The target was the addiction module toxin RelE from the Parcubacteria group, possibly a single domain of it: MRKIFPTGTFCRDVKRIVRRKRDISALYEIIEYLRIGKDIRLTSRPHKLQGKYEGCWECHIESDWILVWEYEDGGIVLARTGSHADLFE

The starting antibody Fv, numbered sequentially along each chain: VH: EVQLVQSGAEVKKPGESLRISCKGSGYDFTRKYISWVRQMPGKGLEWMGRIYPGNSDTNYSPSFQGHVTLSADKSISTAYLQWSSLKASDTAIYYCARSFRYIPGLFLSWGQGTLVTVSS VL: DIQMTQSPSSLSASVGDRVTITCRASQSEGNPLNWYQQKPGKAPKLLIYAATFLASGVPSRFSGRLSGTDFTLTISSLQPEDFATYYCQQSYNNIVTFGQGTKVEIK

The predicted pose of the binder on its target:
Amino acid sequence: MRKIFPTGTFCRDVKRIVRRKRDISALYEIIEYLRIGKDIRLTSRPHKLQGKYEGCWECHIESDWILVWEYEDGGIVLARTGSHADLFE
Amino acid sequence: EVQLVQSGAEVKKPGESLRISCKGSGYDFTRKYISWVRQMPGKGLEWMGRIYPGNSDTNYSPSFQGHVTLSADKSISTAYLQWSSLKASDTAIYYCARSFRYIPGLFLSWGQGTLVTVSS
Amino acid sequence: DIQMTQSPSSLSASVGDRVTITCRASQSEGNPLNWYQQKPGKAPKLLIYAATFLASGVPSRFSGRLSGTDFTLTISSLQPEDFATYYCQQSYNNIVTFGQGTKVEIK
Repeated sequence: MRKIFPTGTFCRDVKRIVRRKRDISALYEIIEYLRIGKDIRLTSRPHKLQGKYEGCWECHIESDWILVWEYEDGGIVLARTGSHADLFE
Repeated sequence: EVQLVQSGAEVKKPGESLRISCKGSGYDFTRKYISWVRQMPGKGLEWMGRIYPGNSDTNYSPSFQGHVTLSADKSISTAYLQWSSLKASDTAIYYCARSFRYIPGLFLSWGQGTLVTVSS
Repeated sequence: DIQMTQSPSSLSASVGDRVTITCRASQSEGNPLNWYQQKPGKAPKLLIYAATFLASGVPSRFSGRLSGTDFTLTISSLQPEDFATYYCQQSYNNIVTFGQGTKVEIK
């Protein structure tokens, strides 16, 4: 099982998602799968990012809702979550 | 195994220059921050600043801006803390600490410390 | 500027006691608070990160809690190896600030 390291920005992103009344349990389910090493390829289509987030991974939680993370020191750094517009625009 | 190994203790006189080192191993040195933390005798911890060796991006605590210089030589995985002119008030233990690039304020691993004694 | 008010500055306790250390942050927008343990002559060691997460190898008797801007570190049953100085720490706007420390001594 991996250690989870949320960034300050990730925590603020989560607060925004909660204010927008989205079901945060969907996010926590995917984070739990990452923590225990469960395969998410069929449900969330994970892939590596280029450019600004080089070295990070992205997956889809729901429509227009993504999670960005990085593997470091055998753990997981949770970088960002939210809509594409929130994260990249 | 992640290790941060610091240079040995120093005994100096006021006005002398000094550079102490922190050598990182067991990880990609260019993709983690190195911070420096001062601890004066009998006192608490004070953050001095940090450097990202990958691009030499440097941030100083306002209390230390202009008083010390942070640098790194990524070819030998070593970070440096440097004074151009030491004062007796610089007597302290100095620690280096390693952080993730996205959480630069989380000190995951620490060096053993370097005692710097400045006296006439 | 972040100000960290850590209390108490020192305490005396016996093995088996429940110990609580409080850190109050002056800014609600700071990054998650961390806790470090430092034994005499040793480098600090990370105990708790992001207010509530245990670092690797930290015993489950340590816990962290957040209520507003009040952060607490609790040792549920103090052990001989827990006599040390404890520091809270937060960052905001690229500045890192430590609390002044709490020395936990044997009674």

Every structure and binding outcome here is a prediction from a modeled interface, not a measurement.

For this binder, VH R101N with VL L54W was predicted to hinder binding severely. VH R101, in CDR-H3, had formed a salt bridge with target E70 and a hydrogen bond to the backbone of target E54, while VL L54, in CDR-L2, had a backbone hydrogen bond to target K3. The variant could not be placed reliably on the target. Asparagine lacks arginine's reach and charge, and tryptophan adds considerable bulk, so either mutation could have been responsible. The starting design remained the baseline.

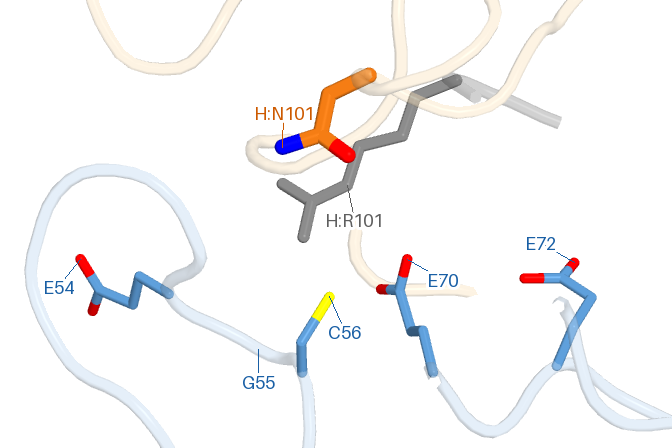
VH R101N near target E54, C56, E70 and E72, with the old side chain in gray, the new one in orange and the target's residues in blue. Only one of the repeated predictions is pictured each time, with dashes for its possible hydrogen bonds; the text follows the consensus of the predictions, so the two can differ.

The short version for VH R31T with VL Y49I: worse predicted binding. In CDR-H1, threonine gave up the salt bridge from VH R31 to target E54. At the framework position VL 49, isoleucine still lay against target F5 but lost the tyrosine's hydrogen bond to the backbone of target I4. VL A50 also came away from target P6. Each mutation removed a polar interaction, so both may have contributed, and neither was kept.

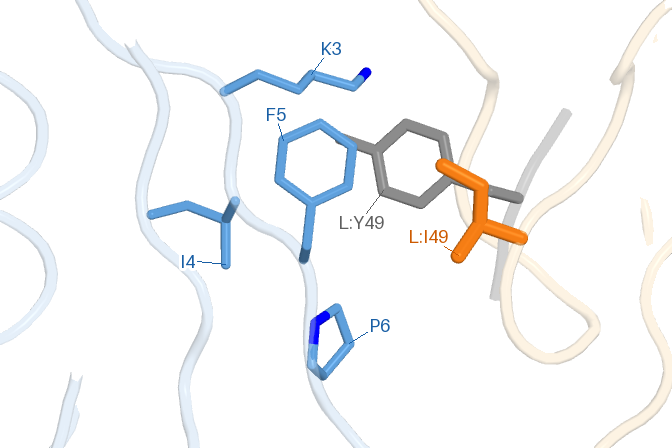
VL Y49I beside target K3, I4, F5 and P6.

With VH Y102R/L108T in place, the target was predicted to be engaged better than by the baseline. Both positions lie in CDR-H3. VH Y102 had rested against target C56 and E70, and arginine kept the first contact while forming a salt bridge with the glutamate. VH L108 had only grazed target F5 and D73, and threonine made no lasting contact. The new charge pair was the visible difference, but the threonine could also have helped, perhaps through the loop's shape. This variant became the baseline.

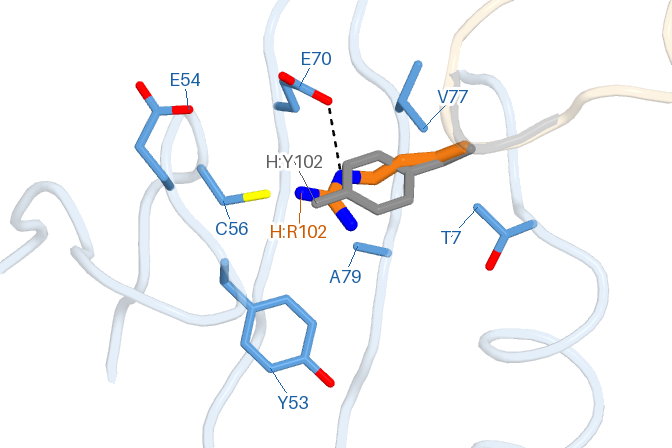
VH Y102R among target Y53, C56, E70 and A79.

Upon VL P32S/A55Q, the modeled complex formed about as readily as before. VL P32, in CDR-L1, had lightly brushed target G8 and C11, and serine had no stable contact. In CDR-L2, glutamine at VL 55 retained a faint touch on target K3 and added one on target F5. Such marginal contacts probably counted for little, and the baseline stayed as it was.

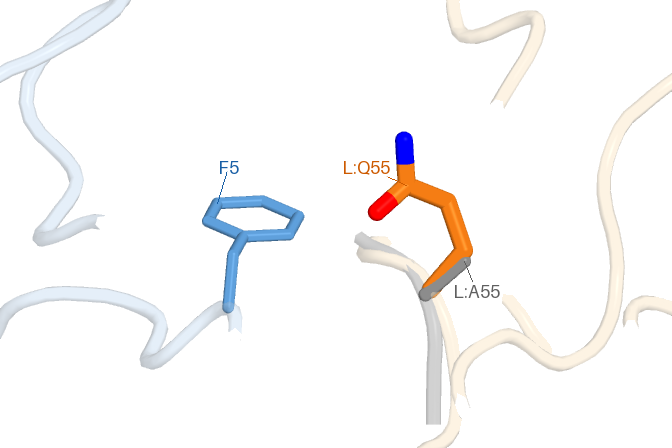
VL A55Q next to target F5.

With VH K32N/I103L introduced, the predicted affinity for the target rose. Asparagine at VH 32, in CDR-H1, reduced a salt bridge with target E72 to a slight contact, but VH R98 in CDR-H3 picked up a bridge to that same glutamate. Leucine at VH 103 stayed against target F5 and T7 while leaving target V77, and VH R102 shifted its packing from target C56 to E70 and A79. CDR-H3 may have settled into a better fit, though neither mutation could be credited alone. Both were carried forward.

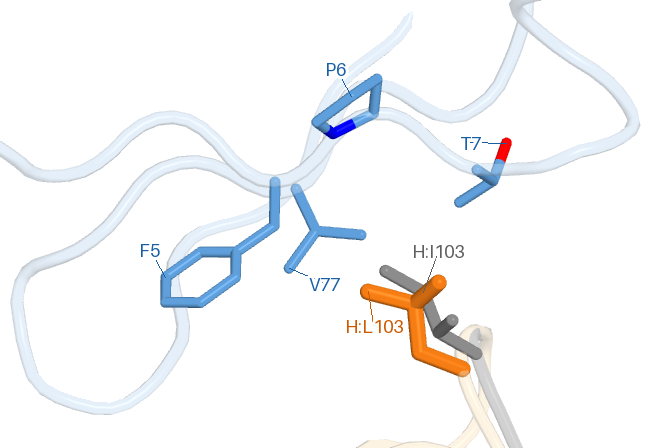
VH I103L with target F5, P6, T7 and V77.

If tested, VH F100I with VL Y49R was expected to come out far behind the baseline. The ring of VH F100, in CDR-H3, had nestled among target F5, E72, D73 and V77, and VL Y49 had also covered target F5 while bonding to the I4 backbone. No trustworthy bound arrangement emerged. Removing both aromatic neighbors of target F5 plausibly undermined the center of the site, and the variant was dropped.

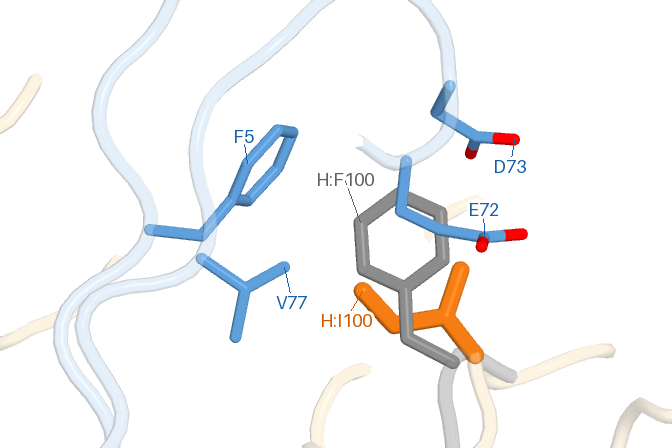
VH F100I facing target F5, E72, D73 and V77.

For this binder, VH N32T/R102H was computed to hinder binding greatly. Threonine at VH 32 skimmed target E72 much as asparagine had. Histidine at VH 102 lay against target C56, giving up the arginine's salt bridge to target E70 and its packing with E70 and A79. The contacts thus pointed toward VH 102, where histidine may have been too short to span the surface, although that mutation was not isolated. The baseline was unchanged.

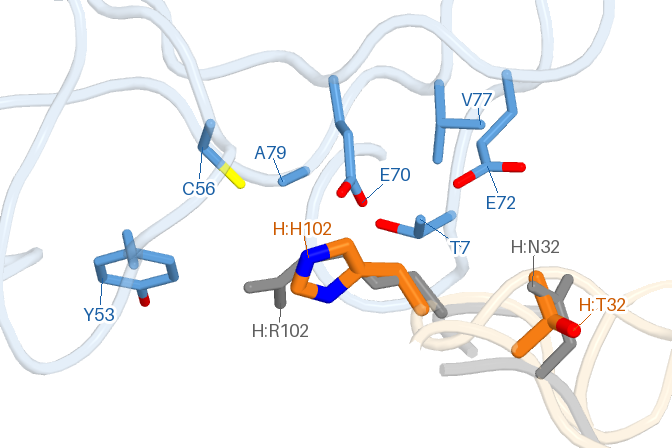
VH N32T/R102H near target C56, E70, E72 and A79.

The short version for VH F100R/R102F: binding was expected to be much worse. The swap put a flexible, charged side chain where VH F100 had met the nonpolar target F5 and V77, and an uncharged ring where VH R102 had paired with target E70. Modeling gave no dependable complex, so a poor chemical match was only an inference. Neither mutation was retained.

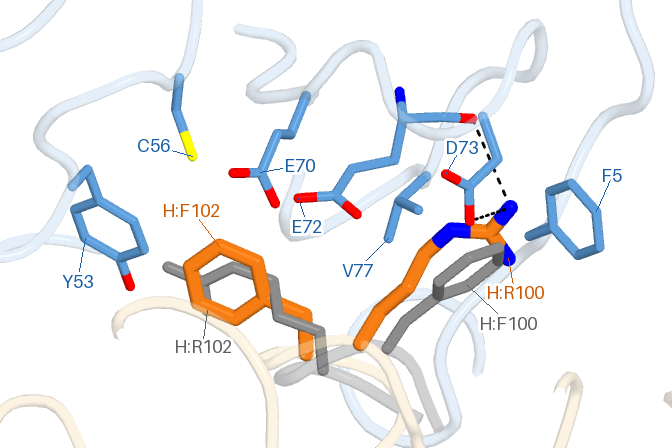
VH F100R/R102F with target F5, C56, E70, D73 and V77.

With VL Y49V/S56T in place, the modeled target was engaged less well than by the baseline. Valine, like isoleucine earlier, preserved contact with target F5 but could not hydrogen-bond to the I4 backbone. VL 56, in CDR-L2, stayed at the fringe of target K3. Elsewhere, VH R98 lost its bridge to target E72, and VH R102 its packing with target E70 and A79. New contacts from VH L103 to target V77, VL G30 to target R12 and VL F53 to target I4 apparently did not compensate, and the variant was set aside.

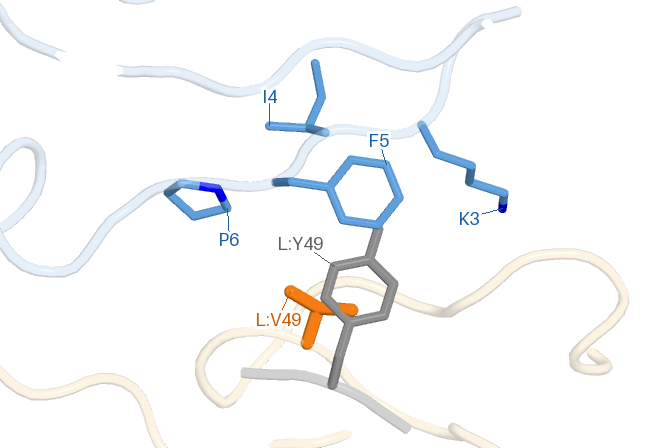
VL Y49V alongside target K3, I4, F5 and P6.

Upon VH F100K with VL S56E, the complex was predicted to form far less readily. Lysine still lay along target F5 and E72 and even made a salt bridge with target D73, but it no longer reached target V77. Glutamate at VL 56 only grazed target K3. VH R98 lost its bridge to target E72, VH R102 moved its packing back to target C56, and VH L103 and VL P32 picked up target V77 and C11, respectively. A charge pair seemed a poor substitute for the phenyl ring, and the baseline stood.

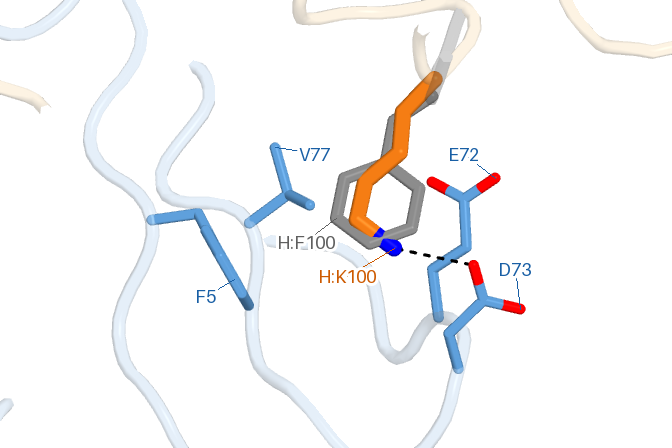
VH F100K amid target F5, E72, D73 and V77.

With VL A55Q/Y92D introduced, the computed affinity fell. Glutamine again brushed target K3 and F5, and VL 92, in CDR-L3, had no persistent contact as either tyrosine or aspartate. The contacts did not explain the result. Since VL A55Q had earlier been part of a neutral pair, an indirect effect of the aspartate was the likelier suspect. Both mutations were discarded.

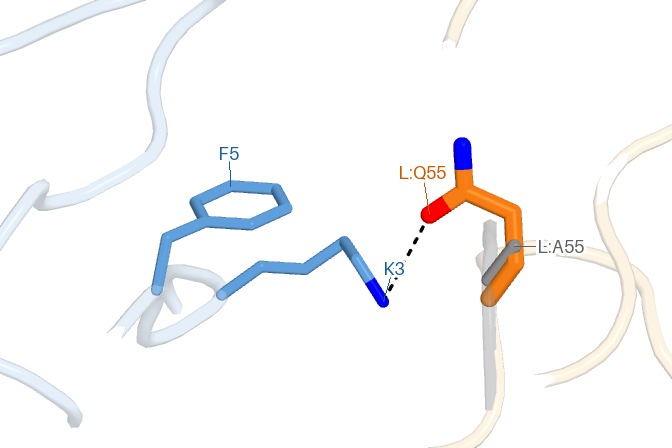
VL A55Q near target K3 and F5.

In a test, VH R101H with VL Y49L would be expected to trail the baseline. Histidine managed a hydrogen bond to target E70, in place of the arginine's salt bridge and packing there and its bond to the target E54 backbone. Leucine at VL 49 kept target F5 but lost the bond to target I4. VH L103 gained target V77, while VH R98 lost target E72 and VH R102 lost its packing with target E70 and A79. The loss of anchoring to the target's backbone was a plausible cause, and the variant was not adopted.

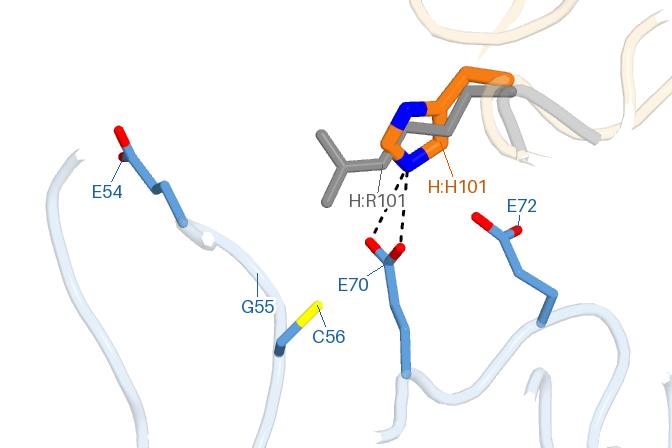
VH R101H beside target E54, G55, C56 and E70.

For this binder, VH F100H/L106M was predicted to be a major hindrance to binding. Both original CDR-H3 side chains had pressed against target F5, and the variant found no convincing position on the target. Histidine is smaller and more polar than phenylalanine, and methionine more flexible than leucine, so the nonpolar cluster may have loosened. The baseline was kept.

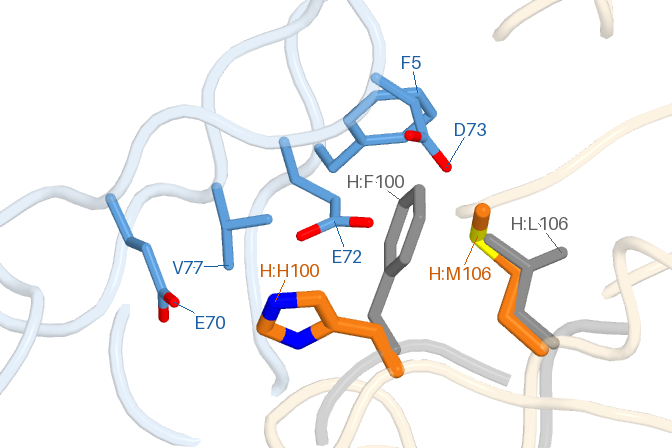
VH F100H/L106M around target F5, E72, D73 and V77.

The short version for VH R101Y/L106W: binding was predicted to be far weaker. Tyrosine could not reproduce the charge pairing of VH R101 with target E70, and tryptophan may have been too large for the spot where VH L106 met target F5. With no reliable model of the complex, these explanations could not be separated. Neither mutation went forward.

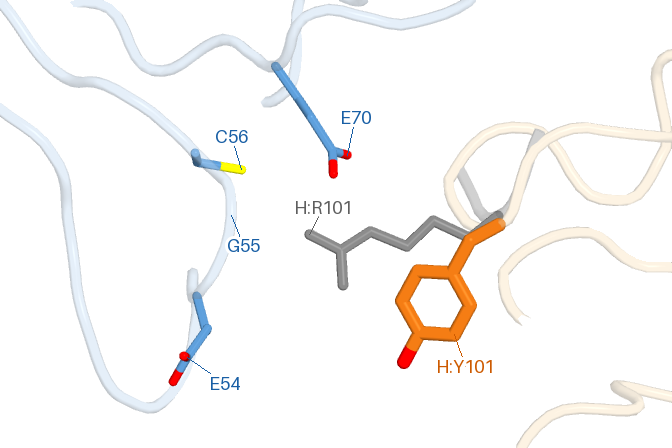
VH R101Y next to target E54, G55, C56 and E70.

With VH R31T/L103A in place, predicted engagement of the target was much poorer than with the baseline. By this stage VH R31 made only glancing contact with target E54, G55 and E72, which threonine lost. Alanine at VH 103 gave up the leucine's packing against target F5 and T7, leaving a faint touch on T7. VH L106 also left target F5, while VH R102 traded its packing with target E70 and A79 for target C56 and a bond to the E54 backbone. Uncovering target F5 probably accounted for much of the damage, and the variant was rejected.

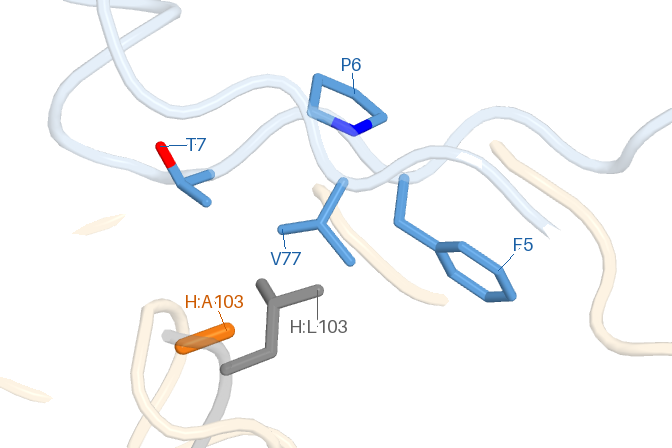
VH L103A facing target F5, P6, T7 and V77.

Upon VH R102Y with VL P32S, the modeled complex formed more readily. The restored tyrosine gave up the salt bridge to target E70 but lay across target C56, E70 and A79 together. VL 32 made no sustained contact before or after, while VL Y49 gained packing against target I4. Broad coverage may have mattered more than charge at VH 102, though the serine could have helped indirectly. The opposite swap had also been part of an improvement, so partner mutations or the surrounding sequence probably mattered. Both mutations were kept.

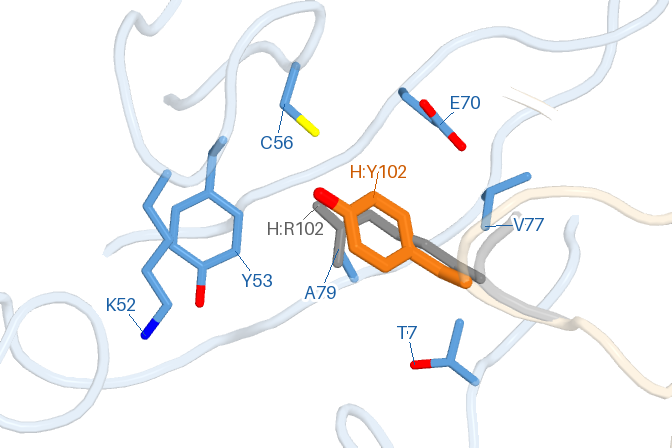
VH R102Y among target Y53, C56, E70 and A79.

That variant was the best overall and was predicted to bind far better than the start, from which it differed by VH K32N/I103L/L108T and VL P32S: VH: EVQLVQSGAEVKKPGESLRISCKGSGYDFTRNYISWVRQMPGKGLEWMGRIYPGNSDTNYSPSFQGHVTLSADKSISTAYLQWSSLKASDTAIYYCARSFRYLPGLFTSWGQGTLVTVSS VL: DIQMTQSPSSLSASVGDRVTITCRASQSEGNSLNWYQQKPGKAPKLLIYAATFLASGVPSRFSGRLSGTDFTLTISSLQPEDFATYYCQQSYNNIVTFGQGTKVEIK

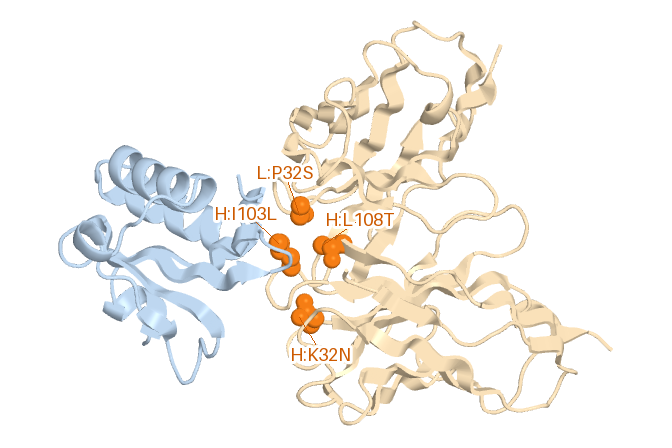
The whole final complex, with the target in pale blue, the binder in pale orange and the side chains that differ from the start as orange spheres.

Overall, the predictions favored a nonpolar cluster around target F5: phenylalanine at VH 100, leucines at VH 103 and VH 106, and tyrosine at VL 49, which also hydrogen-bonded to the target I4 backbone. VL F53 against target P6 and the backbone bond from VL L54 to target K3 extended that patch. For the target's acidic residues they favored long, positive side chains, with VH R101 on target E70, VH R98 on target E72 and D73, and VH R31 on target E54. A neutral asparagine at VH 32 sufficed to hydrogen-bond to target E72, and VH 102 suited a large side chain reaching target E70 and A79, tyrosine in the best design.

The changes to avoid, bearing in mind that all were tried in pairs, were replacing VH F100 or VH R101, putting an aliphatic residue or arginine at VL 49, and shortening VH R31 or VH L103. Variants with histidine or phenylalanine at VH 102, methionine or tryptophan at VH 106, or aspartate at VL 92 also fell behind. Positive charge was favored beside the cluster around target F5, but not in place of its aromatic rings.